Interviewer: How does the starting antibody Fv sit on its target, an HPt domain-containing protein from Halobacteriovorax?

Target: MLSFDKEKLNGYFSDETEILCELIDDFFSELPSMLAPIKDSIEKADMGGLQISAHTLKGAVSNFFPPDCVEHSYELEKIGKSGVFDLNLASEHYQKLEAALQILEGELKEFSKELSG

Starting design: VH: QVQLVESGGGLVQPGGSLRLSCAASGLTFSDYSMNWVRQAPGKGLEWVSVIYTNGRTKYADSVKGRFTISRHNSKNTLYLEMNSLRPEDTAVYYCARNDPGSYHYMDVWGQGTTVTVSS VL: DIQLTQSPSSLSASVGDRVTITCQASQDITYLLNWYQQKPGKAPKLLIYDAIDLETGVPSRFSASGSGTDFTFTISSLQPEDIATYYCQHGRLKYGGGSTFGGGTKVEIK

A model of the two together, with the target as the first chain:
Amino acid sequence: MLSFDKEKLNGYFSDETEILCELIDDFFSELPSMLAPIKDSIEKADMGGLQISAHTLKGAVSNFFPPDCVEHSYELEKIGKSGVFDLNLASEHYQKLEAALQILEGELKEFSKELSG
Amino acid sequence: QVQLVESGGGLVQPGGSLRLSCAASGLTFSDYSMNWVRQAPGKGLEWVSVIYTNGRTKYADSVKGRFTISRHNSKNTLYLEMNSLRPEDTAVYYCARNDPGSYHYMDVWGQGTTVTVSS
Amino acid sequence: DIQLTQSPSSLSASVGDRVTITCQASQDITYLLNWYQQKPGKAPKLLIYDAIDLETGVPSRFSASGSGTDFTFTISSLQPEDIATYYCQHGRLKYGGGSTFGGGTKVEIK
């Protein structure tokens, strides 16, 4: 099963498939620059930085309706907002987020090919 | 202290033109998508237009072809050029920025500028 | 395009009452629903984002719930300063399109 809701995404952008394909390309090209500050904030116990950077990734990935990516980025945002550093919990959600994003990338790139063809 | 201040509203005859400005301060303006939202007297909020950080624009159907949103990032200013104005364009016009993280809600609003299009 | 249907269009309640406003989306929008307060003669103010999260400085008597198509906004104990019109709003993220507001709910004190 896909890690995003394909029919919802297609319905949302039905008359704007070129824009959707551009969003997919842009998101994954920008993804390293969105992940780096999350990782850096966890390493430095920077809770304000974690909140802001996780919020940014959550917002950007939400365009694609991917429940797992949204869940893990939201958990990182909440950890940052709480101001209470839990390295193990933050590292766990970060690792799951990376894994979920890798799966999503493969799926969305295949979907983008379908939209183009 | 982020501030958005609209200006350029006024009284215009139908068919006329106006350009609204929104001066932004306290932010890195180029990092934000910016919106115009209007409210006719006694009515609800109506989204008008957005300009994204990459320069792409979107318009409500009611204003397509008549209104142009633009921005000048080095001046921290958002614009709305309104042409072929109609009485139904009478409203308070607000500028509003999207949240820098998620882009789907408007976290800071200006106080509005009033446009009156007399029939 | 997403349509938002807000109910009721107006209500009157007493100080201390629990007030509930609903917003229904024309299709599943997950958590991408926000709530704004507009006091008479003032600009709108964001109260709640991402369906449930309070904006900084918003009193805890304001809350919201829901996901998908059905969303609820609640004032647990209405105060005189809460006289306002409340709007739900959905916007697509980065490059994806415009924004949609509900029709608004005018809240008055009896």
């Amino acid at each position: 099963m896909l890690s995003f809701d394909k029919e919802k995404l297609n319905g949302y952008f039905s008359d704007e498939t070129e824009i959707l394909c551009e969003l997919i390309d842009d998101f994954f090209s920008e993804l390293p620059s969105m992940l780096a500050p999350i990782k850096d904030s966890i390493e430095k116990a920077d809770m304000g930085g974690l909140q802001i950077s996780a919020h940014t990734l959550k917002g950007a990935v939400s365009n694609f309706f991917p429940p797992d990516c949204v869940e893990h980025s939201y958990e990182l945002e909440k950890i940052g907002k709480s101001g209470v550093f839990d390295l193990n919990l933050a590292s766990e959600h970060y690792q799951k987020l990376e894994a979920a994003l890798q799966i999503l990338e493969g799926e969305l790139k295949e979907f983008s090919k379908e939209l183009s063809g | 202290q982020v501030q958005l201040v609209e200006s350029g509203g006024g009284l215009v005859q139908p068919g006329g033109s106006l350009r609204l400005s929104c001066a932004a301060s306290g932010l890195t303006f180029s990092d934000y998508s910016m919106n115009w939202v209007r409210q006719a007297p006694g009515k609800g909020l109506e989204w008008v237009s957005v300009i994204y950080t990459n320069g792409r624009t979107k318009y409500a159907d009611s204003v397509k072809g008549r209104f142009t949103i633009s921005r000048h990032n080095s001046k921290n200013t958002l614009y709305l050029e309104m042409n072929s104005l109609r009485p139904e364009d009478t409203a308070v016009y607000y500028c509003a920025r999207n949240d820098p993280g998620s882009y789907h809600y408007m976290d800071v609003w200006g106080q509005g500028t009033t446009v009156t299009v007399s029939s | 395009d997403i349509q938002l249907t807000q109910s009721p269009s107006s209500l009157s309640a007493s100080v201390g009452d629990r007030v509930t406003i609903t917003c229904q989306a024309s299709q599943d929008i997950t958590y991408l629903l926000n709530w704004y307060q507009q006091k008479p003669g003032k600009a709108p103010k964001l109260l709640i984002y991402d369906a449930i999260d309070l904006e900084t400085g918003v009193p805890s008597r304001f809350s919201a719930s829901g996901s998908g198509t059905d969303f609820t906004f609640t004032i647990s104990s209405l105060q005189p300063e809460d006289i306002a019109t409340y709007y739900c709003q959905h916007g697509r993220l980065k490059y994806g399109g415009g924004s949609t507001f509900g029709g608004g709910t005018k809240v008055e004190i009896k």

Designer: It lies across a mostly helical surface. VL loops cover target Tyr12, Leu23 and Phe65, both chains meet target His55, and VH forms salt bridges with target Glu16 and Glu22. None of these binders has been made or tested; structures and outcomes alike are predictions. Numbering is sequential along each chain, and residues without a VH or VL label belong to the target.

Interviewer: The first step swaps VH arginine 56 to lysine, at the salt bridge with Glu22. Would you keep it or drop it?

Designer: Predicted binding is about the same either way, so the start remains the current lead. Lysine also pairs with Glu22, which suggests either positive side chain serves.

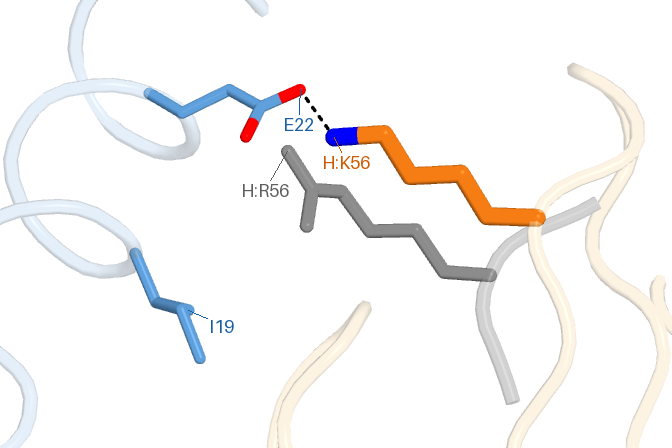
VH arginine 56 to lysine beside Ile19 and Glu22, with the old side chain gray, the new one orange and target residues blue. Throughout, dashed lines are the polar contacts of just the one model drawn; the text counts only contacts that most of the models share.

Interviewer: VH Lys58 pairs with Glu16. Is the target bound less tightly after swapping VH lysine 58 to alanine?

Designer: No, more tightly in the prediction, and this becomes the current lead. Alanine makes no lasting contact, but VL Tyr95 gains packing against Glu22 and a hydrogen bond to Asp26, which may outweigh the lost bridge.

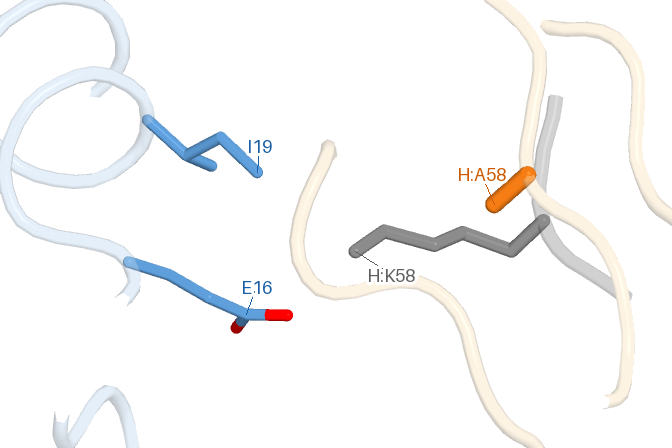
VH lysine 58 to alanine, with target Glu16 and Ile19.

Interviewer: Next come VH serine 102 to leucine, VH tyrosine 105 to serine, VL leucine 54 to aspartate and VL arginine 92 to lysine. The old residues, respectively, graze His55 and Gly59, hold His55, brush Lys81, and engage Tyr12 and Glu16. Should I expect a boost?

Designer: No, expect a decline. The pose shifts, VH Leu102 meets Ala60, and VL Lys92 keeps both partners. VH Ser105 and VL Asp54 make no stable contact. Losing the ring on His55 may hurt, although VH Tyr103 moves in, but no swap is isolated.

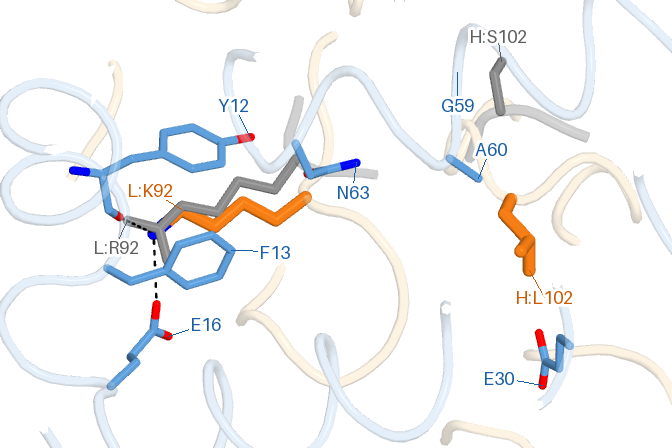
VL arginine 92 to lysine and VH serine 102 to leucine, with target Tyr12, Glu16, Gly59 and Ala60.

Interviewer: Take VH tyrosine 105 to arginine alone. The tyrosine rests against His55 and hydrogen-bonds to it. Is affinity gained or lost?

Designer: Predicted affinity falls. Arginine keeps the hydrogen bond without the packing, and VL Tyr95 lets go of Glu22 and Asp26. His55 seems to prefer an aromatic neighbor.

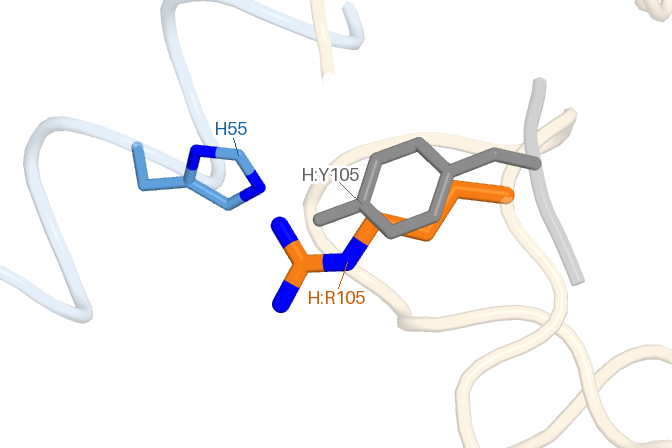
VH tyrosine 105 to arginine, with target His55.

Interviewer: Now combine VH arginine 56 to tyrosine, VH glycine 101 to aspartate, VL glutamine 27 to arginine and VL arginine 92 to asparagine. The old arginines pair with Glu22 and Glu16, the glycine skims Thr56 and Ala60, and the glutamine skims Gly11 and Tyr12. Keep or drop?

Designer: Drop it; predicted binding suffers badly, and no reliable pose emerges. Removing two partners of acidic residues while adding an acid could be responsible, but that is conjecture.

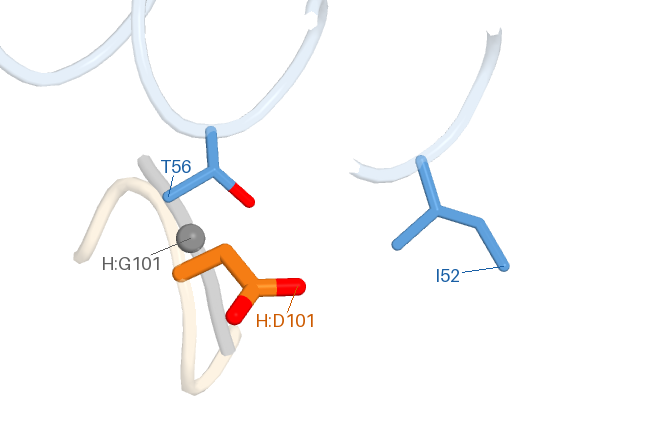
VH glycine 101 to aspartate, with target Ile52 and Thr56.

Interviewer: VL Tyr31 hydrogen-bonds to Ser62 and lies against it and Val70. Does swapping VL tyrosine 31 to isoleucine loosen the hold?

Designer: Yes, the modelled hold is looser. Isoleucine finds no steady partner, probably because it lacks tyrosine's reach and hydroxyl.

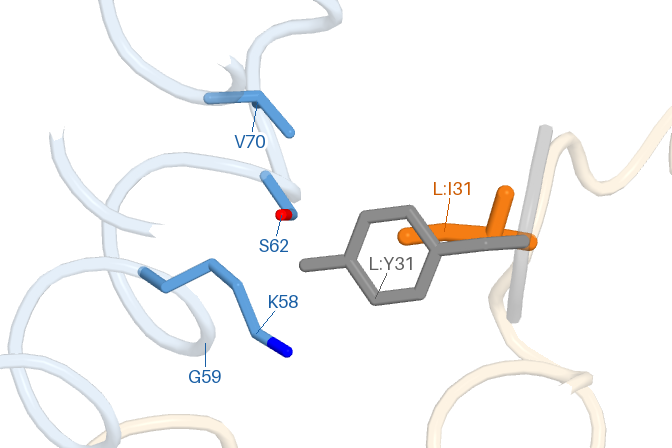
VL tyrosine 31 to isoleucine, with target Ser62 and Val70.

Interviewer: The next step joins VH arginine 56 to asparagine, VL threonine 30 to phenylalanine, VL tyrosine 31 to leucine and VL leucine 93 to methionine. In order, the originals contact Glu22, Phe65, Ser62 with Val70, and Ser62 with Asn63. Is stronger binding likely?

Designer: No, weaker binding is expected. VL Phe30 covers Phe65 and Val70, but VH Asn56 loses the salt bridge, and VL Leu31 and VL Met93 only graze the target. The added packing apparently cannot repay those losses.

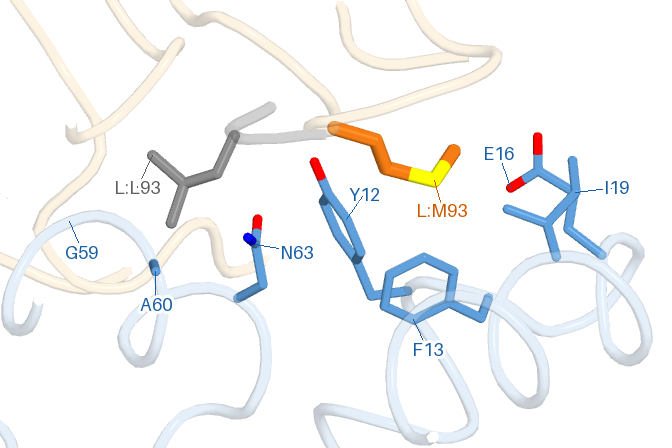
VL leucine 93 to methionine, with target Tyr12, Phe13 and Asn63.

Interviewer: VH Asp99 hydrogen-bonds to His55. Does VH aspartate 99 to lysine gain or lose affinity against the current lead?

Designer: It loses computed affinity. Lysine has no settled contact, and VL Tyr95 slips off Glu22. A long, positive side chain may fit poorly near His55.

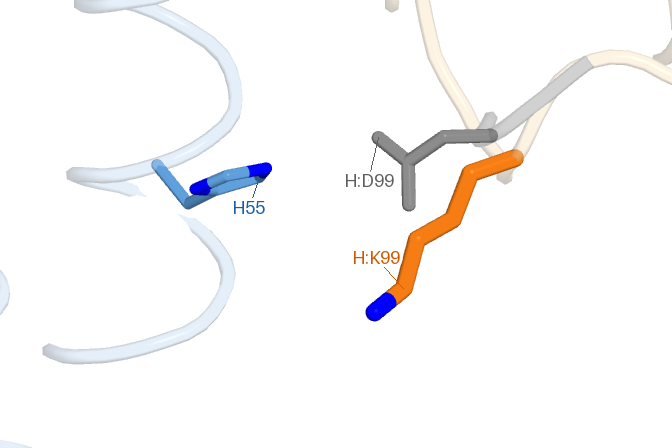
VH aspartate 99 to lysine, with target His55.

Interviewer: VL Asp28 leans on Lys8 and forms a salt bridge with it. Would you keep VL aspartate 28 to glycine?

Designer: I would drop it; predicted binding is far worse, with no trustworthy pose. Glycine removes the charge and may also loosen the loop.

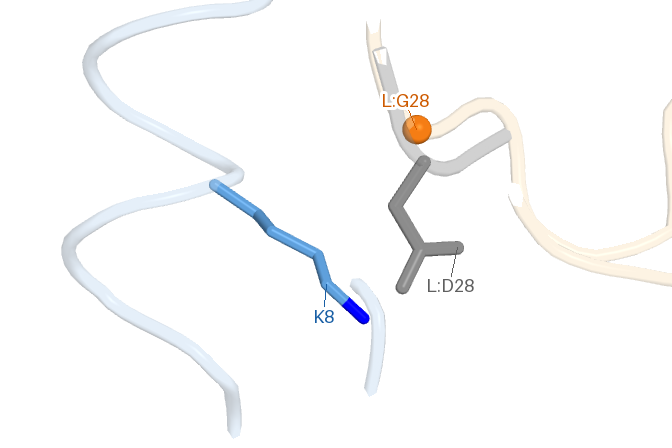
VL aspartate 28 to glycine, with target Lys8.

Interviewer: VL Leu93 sits against Ser62 and Asn63. Is binding weaker after VL leucine 93 to arginine?

Designer: Yes, it is predicted to weaken. The packing gives way to a backbone hydrogen bond to Asn63, suggesting this spot suits a compact, nonpolar side chain.

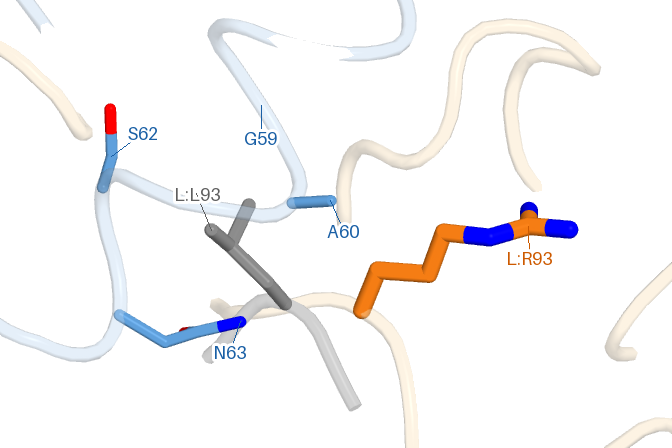
VL leucine 93 to arginine, with target Ser62 and Asn63.

Interviewer: VL Gly96 only brushes Glu16 and Ile19. Should I expect VL glycine 96 to alanine to boost binding?

Designer: Yes, a boost is predicted, making this the current lead. Alanine nestles against Phe13, VH Asn54 hydrogen-bonds to Glu22, and VH Arg56 settles onto Ile19 and Glu22. VL Thr30 leaves Phe65, and the VL salt bridges to Glu16 and Glu30 disappear. The added methyl probably improves the fit enough to compensate.

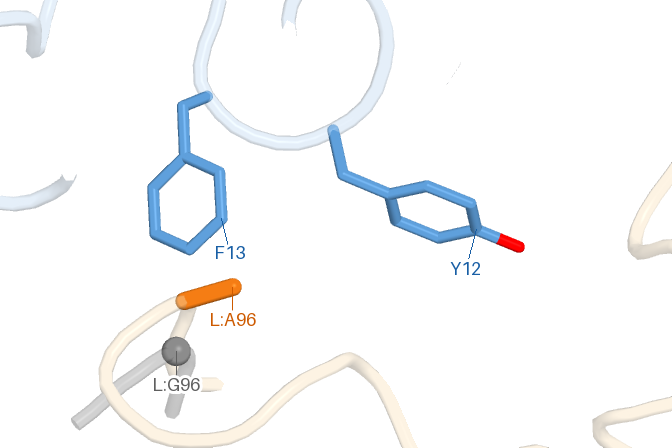
VL glycine 96 to alanine, with target Tyr12 and Phe13.

Interviewer: Now four VL swaps: aspartate 28 to glycine, tyrosine 31 to arginine, lysine 94 to arginine and tyrosine 95 to valine. The first three originals graze Tyr12, bond to Ser62's backbone, and contact Leu23 and Asn63, respectively. VL Tyr95 covers Ile19, Glu22 and Leu23 and bonds to Asp26. Which way does affinity go?

Designer: Sharply down in the prediction, leaving no dependable pose. The glycine swap is damaging alone in an earlier lead, and valine probably cannot cover tyrosine's patch, but their shares are unclear.

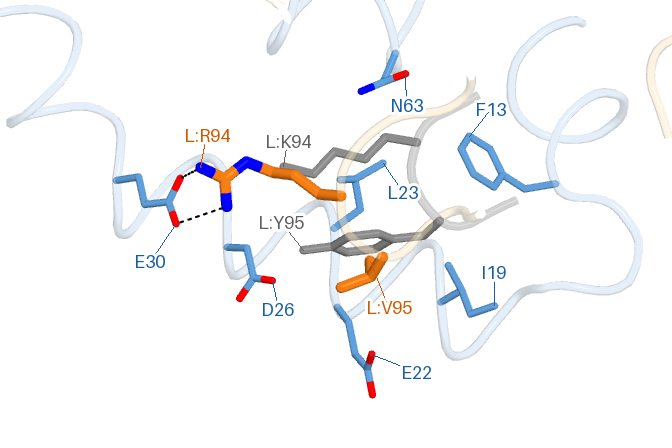
VL tyrosine 95 to valine and lysine 94 to arginine, with target Ile19, Glu22, Leu23, Asp26 and Asn63.

Interviewer: Another VL set takes tyrosine 49 to phenylalanine, aspartate 53 to lysine, arginine 92 to serine and leucine 93 to phenylalanine. The first three originals meet His55, Tyr74 (lightly) and Tyr12's backbone. The leucine now sits among Tyr12, Phe13, Asn63 and Phe65. Keep or drop?

Designer: Drop it; modelled binding is much poorer and the placement uncertain. Phenylalanine might crowd the leucine's niche, though no contacts are available to explain the result.

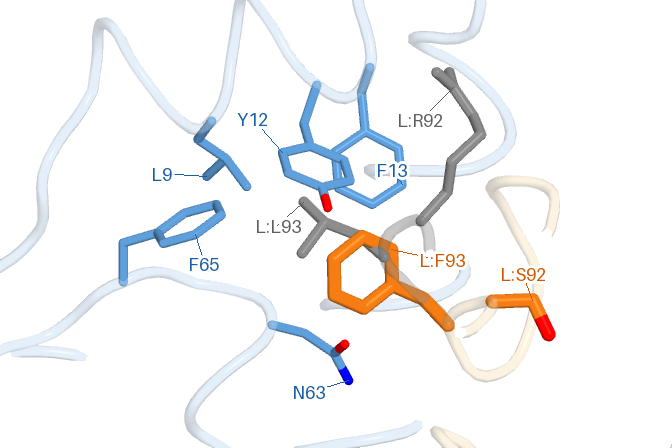
VL leucine 93 to phenylalanine and arginine 92 to serine, with target Tyr12, Phe13, Asn63 and Phe65.

Interviewer: Consider VH alanine 58 to lysine, VH asparagine 98 to aspartate, VH aspartate 99 to glycine and VL arginine 92 to glycine. The first two originals have no steady partner, while the others hydrogen-bond to His55 and Tyr12's backbone. Is the target held less tightly?

Designer: No, more tightly by prediction, so this becomes the current lead. Restored VH Lys58 pairs with Glu16, VH Asp98 and VH Gly99 make no lasting contact, and VL Gly92 just brushes Tyr12. VH Tyr105 regains packing on His55, as VL Thr30 does on Phe65, while VH Arg56 and VH Ser102 lose packing on Glu22 and Gly59. The loops may settle better, but no single swap earns the credit.

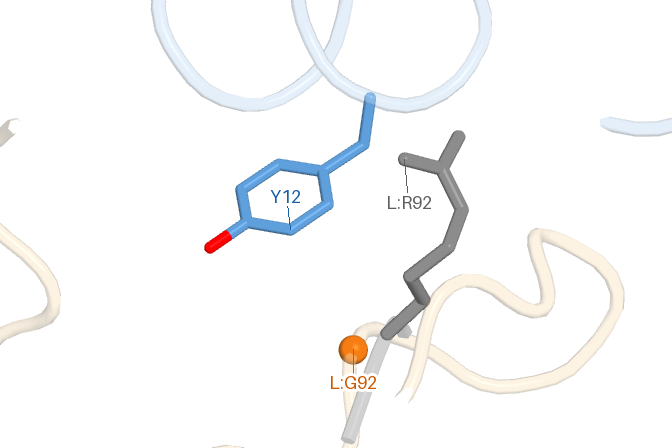
VL arginine 92 to glycine, with target Tyr12.

Interviewer: In VL, take aspartate 53 to serine, histidine 90 to glycine, lysine 94 to arginine and tyrosine 95 to lysine. The first two originals pack and hydrogen-bond with Tyr74 and Tyr12, respectively. The lysine holds Leu23 and Asn63, and the tyrosine spans Ile19, Glu22, Leu23 and Asp26. Should binding improve?

Designer: No, expect a steep decline, with no credible pose. Stripping the rings from VL positions 90 and 95 plausibly removes important packing, although the effects cannot be separated.

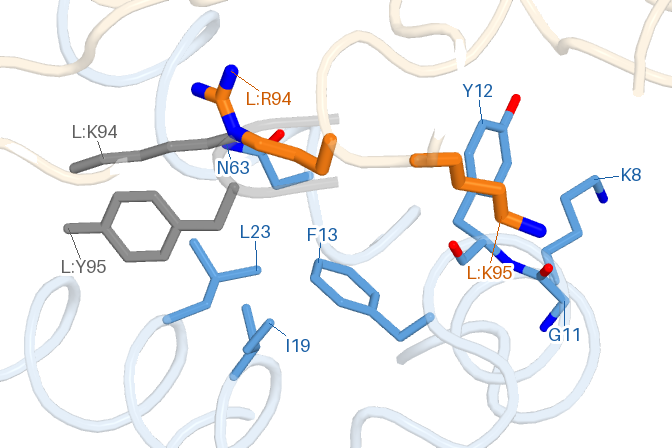
VL tyrosine 95 to lysine and lysine 94 to arginine, with target Ile19, Leu23 and Asn63.

Interviewer: Which design comes out best overall?

Designer: The current lead: VH: QVQLVESGGGLVQPGGSLRLSCAASGLTFSDYSMNWVRQAPGKGLEWVSVIYTNGRTKYADSVKGRFTISRHNSKNTLYLEMNSLRPEDTAVYYCARDGPGSYHYMDVWGQGTTVTVSS VL: DIQLTQSPSSLSASVGDRVTITCQASQDITYLLNWYQQKPGKAPKLLIYDAIDLETGVPSRFSASGSGTDFTFTISSLQPEDIATYYCQHGGLKYAGGSTFGGGTKVEIK

It differs from the start by VH asparagine 98 to aspartate, VH aspartate 99 to glycine, VL arginine 92 to glycine and VL glycine 96 to alanine. Its predicted binding is far better, and its interface is modelled with confidence.

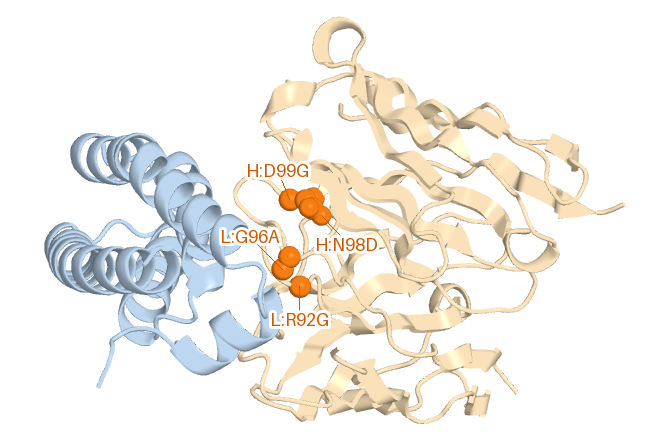
The final complex, with the target pale blue, the binder pale orange and side chains that differ from the start as orange spheres.

Interviewer: What does this target want from a binder?

Designer: The predictions favor compact nonpolar side chains against Tyr12 and Phe13, supplied by VL Leu93 and VL Ala96, with VL His90 bonding to Tyr12. They also favor tyrosines that both pack and hydrogen-bond: VH Tyr105 at His55, VL Tyr31 at Ser62 and Val70, and VL Tyr95 along the helix from Ile19 to Asp26.

Complementary charges complete the interface, with VL Asp28 at Lys8, VL Asp50 at target Lys58, and arginine or lysine at VH position 56 for Glu22. Not every bridge is needed, since the one from VH Lys58 is absent in one improved design and present in another.

The predictions argue against replacing those tyrosines, putting glycine at VL position 28, or placing long, positive side chains at VL position 93 or VH position 99.